# Shaping a minibinder against a bacterial XRE family regulator

The target is an XRE family transcriptional regulator from bacteria.

Target sequence: MELQDLVAKAYKLRVEKELIELAELRMVKALADAGAKNNQFARGLGIRQSDIPKKIQEANEVEPIRAGFSSGSPYEICQRYYVGELTRAQAIDELVRWEYKPQAKGEEWDPWGMEGGAPEVPGSWDDLDTAETHELIDYDLTLEVSRTRAALRRAAEG

Starting binder sequence: SALSDEAIQAIRDAAEDEGLSDDEADFLVDALDAVAGGVDEDDWPEDAKRRRRELARQFNRIEFPLKYEGLI

The two are predicted to dock like this:
Amino acid sequence: MELQDLVAKAYKLRVEKELIELAELRMVKALADAGAKNNQFARGLGIRQSDIPKKIQEANEVEPIRAGFSSGSPYEICQRYYVGELTRAQAIDELVRWEYKPQAKGEEWDPWGMEGGAPEVPGSWDDLDTAETHELIDYDLTLEVSRTRAALRRAAEG
Amino acid sequence: SALSDEAIQAIRDAAEDEGLSDDEADFLVDALDAVAGGVDEDDWPEDAKRRRRELARQFNRIEFPLKYEGLI
């Protein structure tokens, strides 16, 4: 096996680990919401009792899986596509149907007068740009999503 | 205007994906029209330069495919 193939497999393993961490945090949230005791967290997930408050705090920051979707964000959809949990068609369907957050406005970005552009908005179209940069998707996939959304908008206007 | 109707529609479709307002989309059409017409960005009015920086990610993401496809 060539070095480049090993590097690609290592990256896929890293993405898979990120998805497992999301699943763990969502389970922590579910257990907390159900009133789980500290020993039930330890038995279920192997979390030390002293770490449980921090884990719950982290879990509360994780976007829940959206009803009717595989994921809690467009970026996560791209991760699941990359690792093979979603086919290309399934990923495009979800990304087309996703309700993207709007971009940040001037008053929502750096109030200290820094000269940069508006900050990135997780869950917006920025997620697809980040996924492209991280090589989870290619530009052709983003273009197909955009073109399909445009076609659906025009059909709905008719 | 240096932009074709096809280019203008592509800009507006991309602005919808970005979740931009109609006013922001109008600005991007005007800004990309100026670039396609050869207007140096250094010569833009100060308020246009500010908006260009505020929308830098969207501008760049929209401009690149248009140039690649030869629309500008």
């Amino acid at each position: 096996m060539e070095l480049q193939d090993l590097v690609a497999k290592a990256y896929k393993l890293r993405v898979e680990k990120e998805l497992i961490e999301l699943a763990e945090l969502r389970m922590v949230k579910a257990l907390a919401d159900a009133g789980a005791k500290n020993n039930q967290f330890a038995r279920g997930l192997g979390i030390r009792q002293s770490d449980i408050p921090k884990k719950i705090q982290e879990a509360n920051e994780v976007e829940p899986i959206r009803a009717g979707f595989s994921s809690g964000s467009p970026y996560e959809i791209c991760q699941r596509y990359y690792v093979g949990e979603l086919t290309r068609a399934q990923a495009i369907d979800e990304l087309v149907r996703w309700e993207y957050k709007p971009q940040a406005k001037g008053e929502e970005w750096d109030p200290w007068g820094m000269e940069g552009g508006a900050p990135e908005v997780p869950g917006s179209w920025d997620d697809l740009d980040t996924a492209e940069t991280h090589e989870l998707i290619d530009y052709d996939l983003t273009l197909e999503v955009s073109r399909t959304r445009a076609a659906l908008r025009r059909a709905a206007e008719g | 205007s240096a932009l074709s109707d096809e280019a203008i529609q592509a800009i507006r479709d991309a602005a919808e994906d970005e979740g931009l307002s109609d006013d922001e989309a109008d600005f991007l059409v005007d800004a990309l029209d100026a670039v396609a017409g050869g207007v140096d960005e250094d010569d833009w009015p100060e308020d246009a330069k500010r908006r260009r920086r505020e929308l830098a990610r969207q501008f760049n993401r929209i401009e690149f495919p248009l140039k690649y496809e030869g629309l500008i």

All structures and binding outcomes here are computed predictions, not experimental measurements.

## The binder's first helix and the loop after it

The first design makes the replacement Asp17Thr in the binder's first helix. Asp17 rests against target Trp125 and Ser146, hydrogen-bonds to that serine, and forms salt bridges with Arg149 and Arg153. The calculation strongly disfavors the change, so the starting binder remains the parent, the best design so far on which the next is built. No reliable bound arrangement emerges, probably because neutral, branched threonine cannot stand in for a carboxylate beside the arginines.

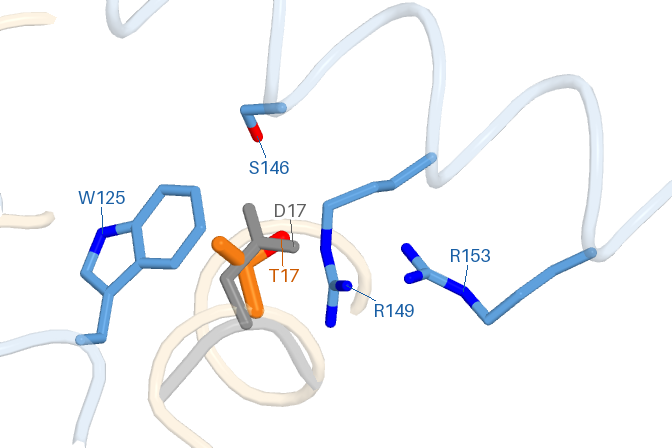
Asp17Thr overlaid on the parent's pose, with the old side chain gray, the new one orange, and target Trp125, Ser146, Arg149 and Arg153 blue. Throughout, dashed lines are the polar contacts of just the one model drawn; a bond that most other predictions lack is treated as absent in the text.

Gly19Thr alters the following loop, where the binder's glycine only grazes target Pro102 and Gln103. This design ranks far below the parent and cannot be placed on the target with confidence. The turn may need a backbone shape that glycine adopts easily, or may lack room for a side chain.

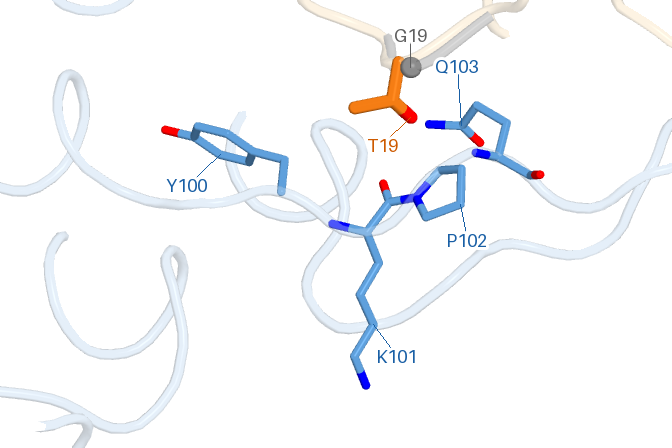
Gly19Thr overlaid on the parent's pose, beside target Tyr100, Lys101, Pro102 and Gln103.

Asp17Asn returns to the binder aspartate that pairs with target Arg149 and Arg153. The replacement is predicted to be highly deleterious, again leaving no dependable model of the complex. Asparagine has nearly the same shape and can still hydrogen-bond, so the two replacements together suggest that this site needs the negative charge.

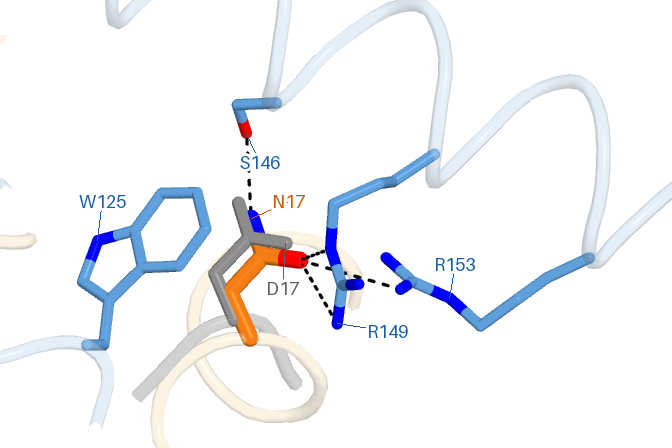
Asp17Asn with target Trp125, Ser146, Arg149 and Arg153.

Next in the first helix comes Glu18Met. The binder's glutamate hydrogen-bonds to target Gln103 through both backbone and side chain, leans on Trp125, and lies near the likewise negative Asp126. The design ranks higher and becomes the parent. Met18 lies against target Gln103 and makes a backbone-to-backbone hydrogen bond with it, and the binder shifts on the target.

In the new position, binder Glu54 trades its backbone bond to target Ala118 for one to Gly106, binder Leu55 meets target Lys105, and binder Gln58 bonds to the backbone of target Ala104. Binder Asp13 loses its backbone bond to target Arg153, and binder Leu20 leaves target Gln103. Relief of charge repulsion and a closer fit to the target loop are both plausible reasons for the gain.

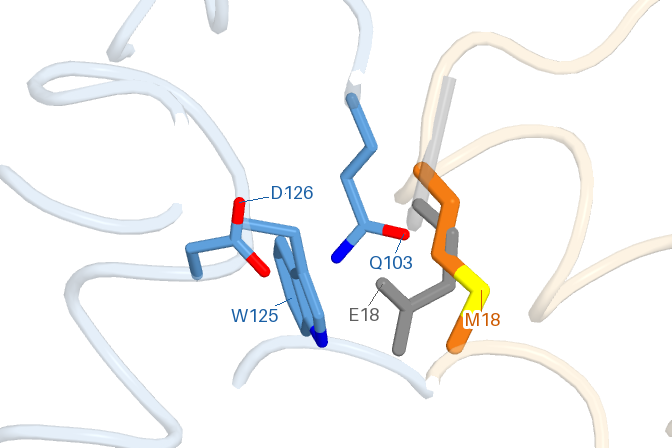
Glu18Met with target Gln103, Trp125 and Asp126.

Glu16Ala shortens a first-helix residue that lies against target Arg153. The change is predicted to be neutral and is not kept. Alanine still touches the arginine, binder Asp13 regains its backbone bond to it, and binder Arg50 gains a salt bridge with target Glu108. Unlike the charge at binder position 17, the one at 16 appears dispensable.

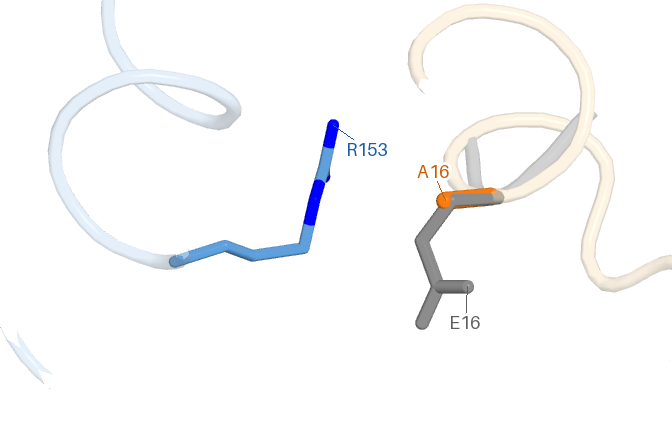
Glu16Ala beside target Arg153.

## The target's long loop and the binder's periphery

Ala56Gly removes a methyl group from the binder's third helix, at a site with no consistent target contact. The design ranks level with the parent, which stays. Gly56 brushes target Gly116, while binder Leu55 loses its contact with target Lys105. The methyl group seems to contribute little.

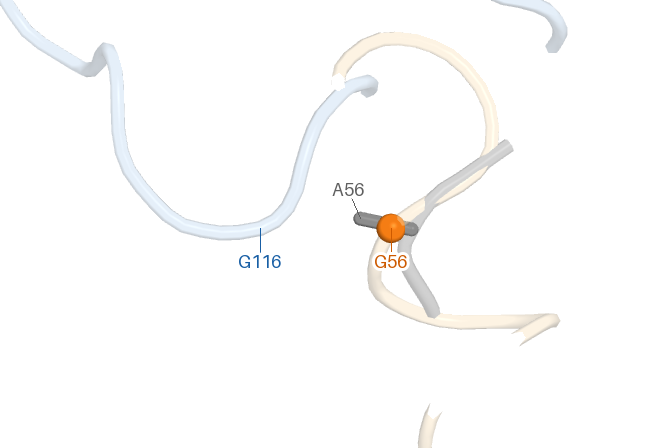
Ala56Gly near target Gly116.

Leu55Tyr changes the neighboring binder residue, which rests on target Lys105. It is predicted to be tolerated, with no gain, and is not carried forward. Tyrosine rests on the same lysine, suggesting that either an aliphatic or an aromatic surface can cover its hydrocarbon stem.

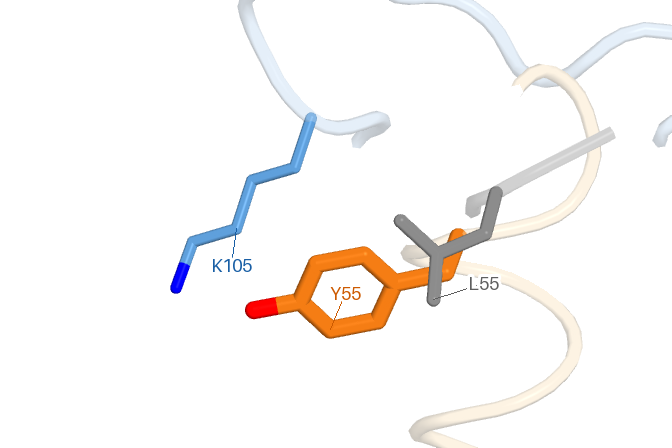
Leu55Tyr with target Lys105.

One design combines Ile11Val in the binder's first helix with Ser21Asp in the loop after it. Neither original residue is in regular contact with the target. The pair is favored by the calculation, and both replacements pass into the parent. The new residues make no lasting target contact either, so the contacts do not explain the gain, and neither can be credited alone.

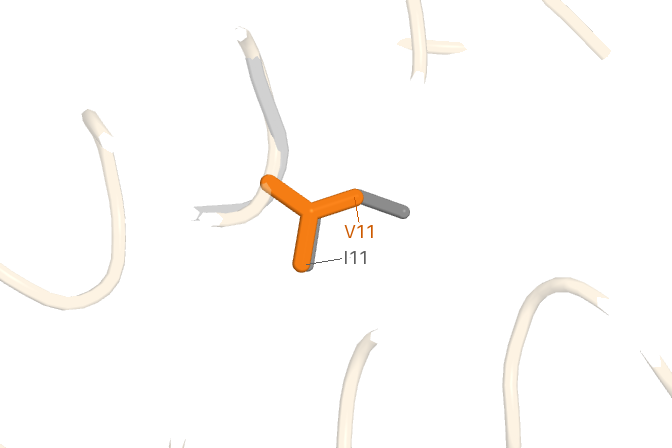
Ile11Val, with no target residue close enough to be drawn.

Gln58Ile replaces a third-helix glutamine that hydrogen-bonds to target Gln103 and to the backbone of Ala104. The result is far inferior by the score. Isoleucine sits against target Gln103, but its side chain can make neither bond, which is the likely cost. Binder Tyr68 also loses contact with target Tyr139. New packing of binder Gln9 on target Arg154, and of binder Met18 on target Trp125, does not compensate.

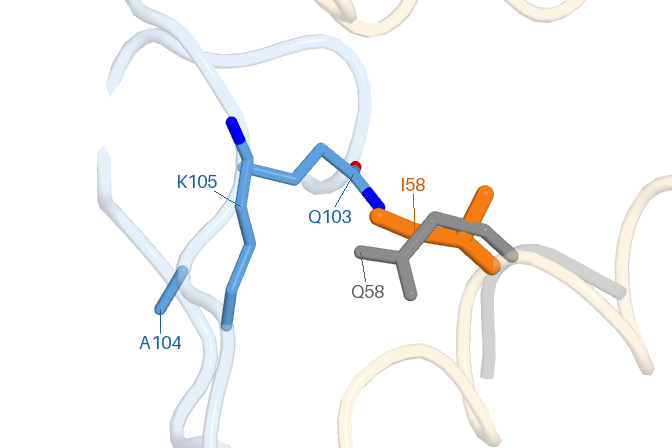
Gln58Ile with target Gln103, Ala104 and Lys105.

## Charged residues across the interface

Asp13Lys in the first helix is paired with Leu20Gly in the adjoining loop. Binder Asp13 touches target Ala150 and forms salt bridges with Arg153 and Arg154, while binder Leu20 just reaches target Lys105. The combination is predicted to be severely damaging, and its placement on the target is uncertain. A lysine facing arginines would be expected to repel them, although a more flexible loop could also contribute.

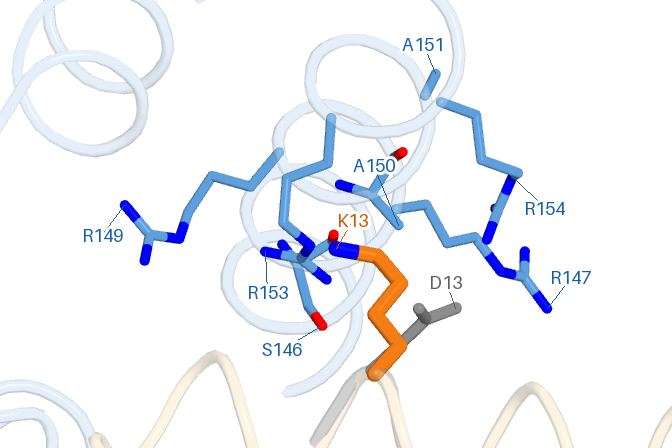
Asp13Lys overlaid on the parent's pose, with target residues including Arg149, Ala150, Arg153 and Arg154.

Another design joins Glu16Leu in the first helix with Glu54Tyr in the third. Binder Glu16 lies against target Arg153, and binder Glu54 touches target Gly106 and Glu108, sharing a backbone hydrogen bond with the glycine. The design ranks much lower than the parent. Leu16 still meets target Arg153, and Tyr54 keeps the backbone bond while contacting target Lys105 and Gly106. Such similar contacts do not readily explain the drop. Added bulk or the combined loss of negative charge may matter, but the two effects cannot be separated here.

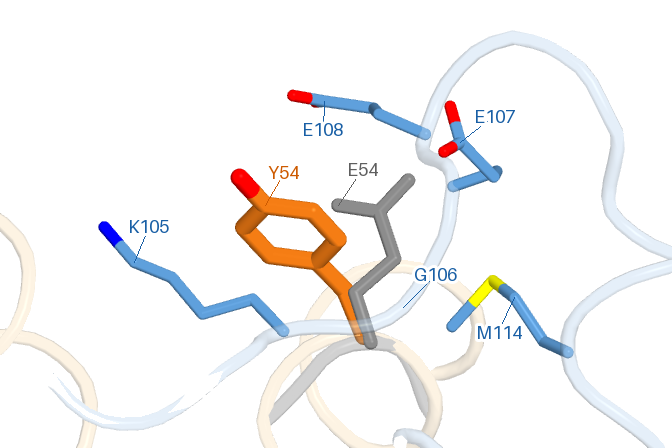
Glu54Tyr with target Lys105, Gly106, Glu107, Glu108 and Met114.

Arg57Met changes a third-helix arginine that forms a salt bridge with target Asp126 and hydrogen-bonds to the backbone of Ala118 and Pro119. The calculation heavily disfavors it. Methionine only skims target Gly116, Ala118 and Asp126, and binder Leu55 comes away from target Lys105. Length alone is apparently not enough, since the site offers oxygen atoms that suit a positively charged hydrogen-bond donor.

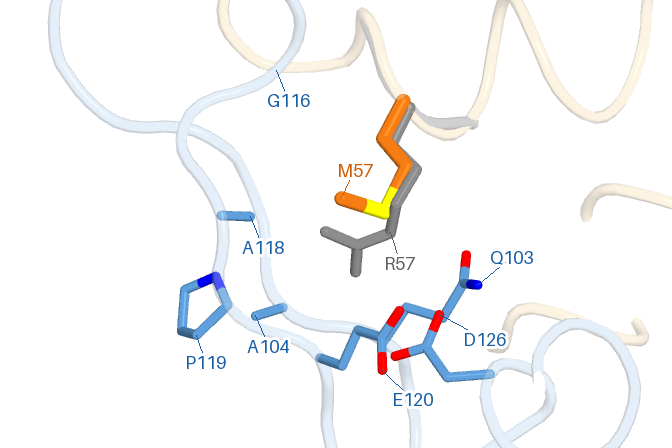
Arg57Met with target residues including Gly116, Ala118, Pro119, Glu120 and Asp126.

## Along the binder's third helix

Pro65Leu lies farther along the third helix, where the binder's proline sits against target Tyr139. The replacement is predicted to be beneficial, and this design becomes the parent. Leucine itself makes only glancing contact with Tyr139. However, binder Phe64 now packs against that ring, and binder Tyr68 hydrogen-bonds to target Asp140 and touches Leu143. Proline lacks the backbone hydrogen that a regular helix uses, so removing it may let the helix present these neighbors better.

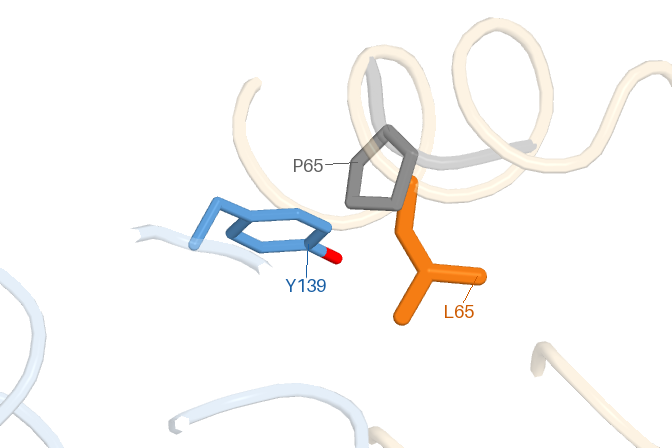
Pro65Leu with target Tyr139.

Toward the other end of the helix, Arg50Lys changes a binder residue that leans on target Glu108. The ranking is about the same, and the parent is retained. Lysine keeps the positive charge but hardly reaches the glutamate, which suggests that close packing here matters little.

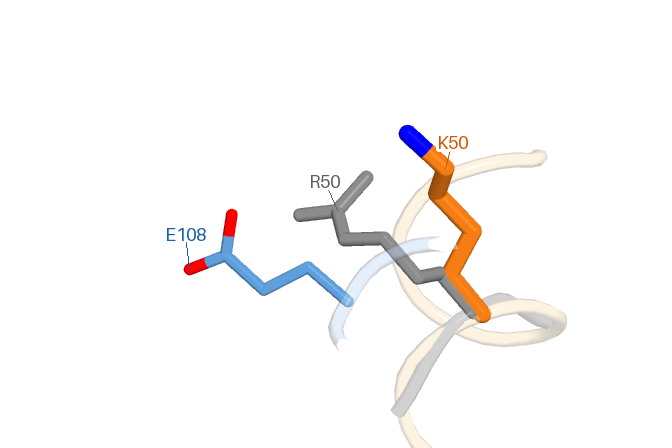
Arg50Lys with target Glu108.

Arg50Gln puts an uncharged side chain at the same contact with target Glu108. It is predicted to be neutral and is not adopted. Glutamine still lies against the glutamate, so the positive charge also seems unnecessary.

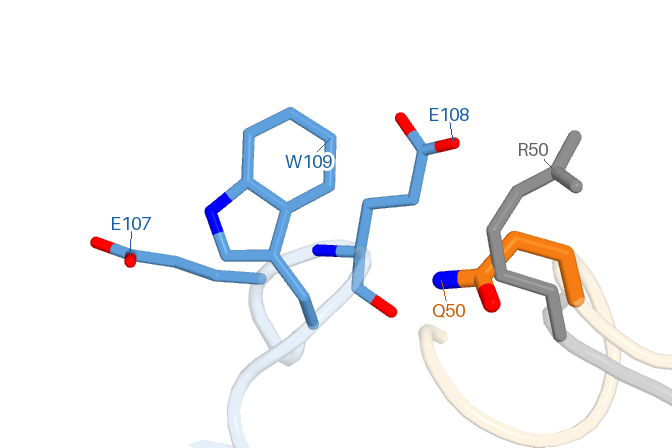
Arg50Gln with target Glu107, Glu108 and Trp109.

Glu54Asp shortens the binder residue that touches target Gly106 and bonds to it backbone to backbone. The design is neither superior nor inferior by the score, so the parent stands. Aspartate preserves both interactions, as might be expected when the hydrogen bond does not involve the side chain.

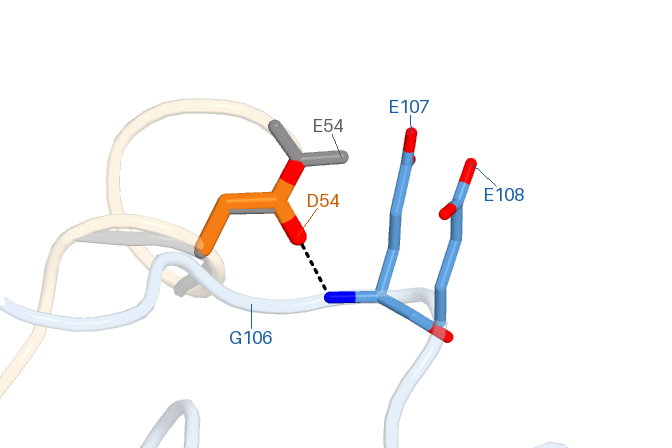
Glu54Asp with target Gly106, Glu107 and Glu108.

Glu54Ala and Ala56Gly together trim the binder's partner for target Gly106 and an alanine that now lightly touches target Glu115 and Gly116. The pair is predicted to be tolerated, without advantage, and is not kept. Ala54 retains the backbone bond and contacts target Gly106 and Glu108. Gly56 grazes target Gly116 and Gly117, and binder Arg57 gains a backbone bond to Gly116. This supports the idea that position 54 works mainly through its backbone.

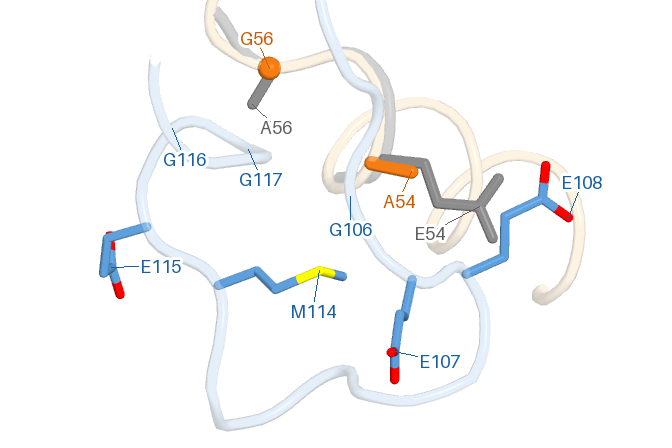
Glu54Ala and Ala56Gly with target Gly106 to Glu108 and Met114 to Gly117.

## The interface as a whole

The best design carries Ile11Val, Glu18Met, Ser21Asp and Pro65Leu. It ranks far above the starting binder, and its interface is predicted with confidence.

Final binder sequence: SALSDEAIQAVRDAAEDMGLDDDEADFLVDALDAVAGGVDEDDWPEDAKRRRRELARQFNRIEFLLKYEGLI

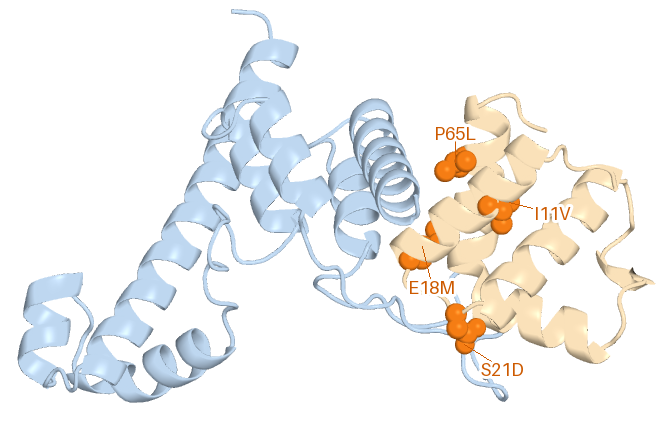
The final complex, with the target pale blue, the binder pale orange, and side chains that differ from the start as orange spheres.

The predictions favor a binder that matches each charged patch of the target. On the first helix, an acidic Asp17 faces target Arg149 and Arg153, and Asp13 pairs with target Arg153 and Arg154, though Asp13 is never tested alone. On the third helix, basic Arg57 engages target Asp126 and the loop backbone, while the amide of Gln58 bonds to target Gln103 and Ala104. The model also shows untested salt bridges from binder Glu24 to target Lys105, binder Arg61 to target Asp129 and Glu132, and binder Glu69 to target Arg147.

Around these polar contacts, the calculation prefers uncharged methionine to glutamate at binder position 18, glycine at 19, and Val11 with Asp21 as a pair. It also prefers helix-friendly leucine to proline at 65, with the binder's aromatic Phe64 and Tyr68 against target Tyr139. Binder positions 16, 50, 54, 55 and 56 accept some variation with little predicted effect. The predictions argue against neutralizing Asp17, putting threonine at 19, or making 57 or 58 hydrophobic, and against the combinations of Lys13 with Gly20 and Leu16 with Tyr54.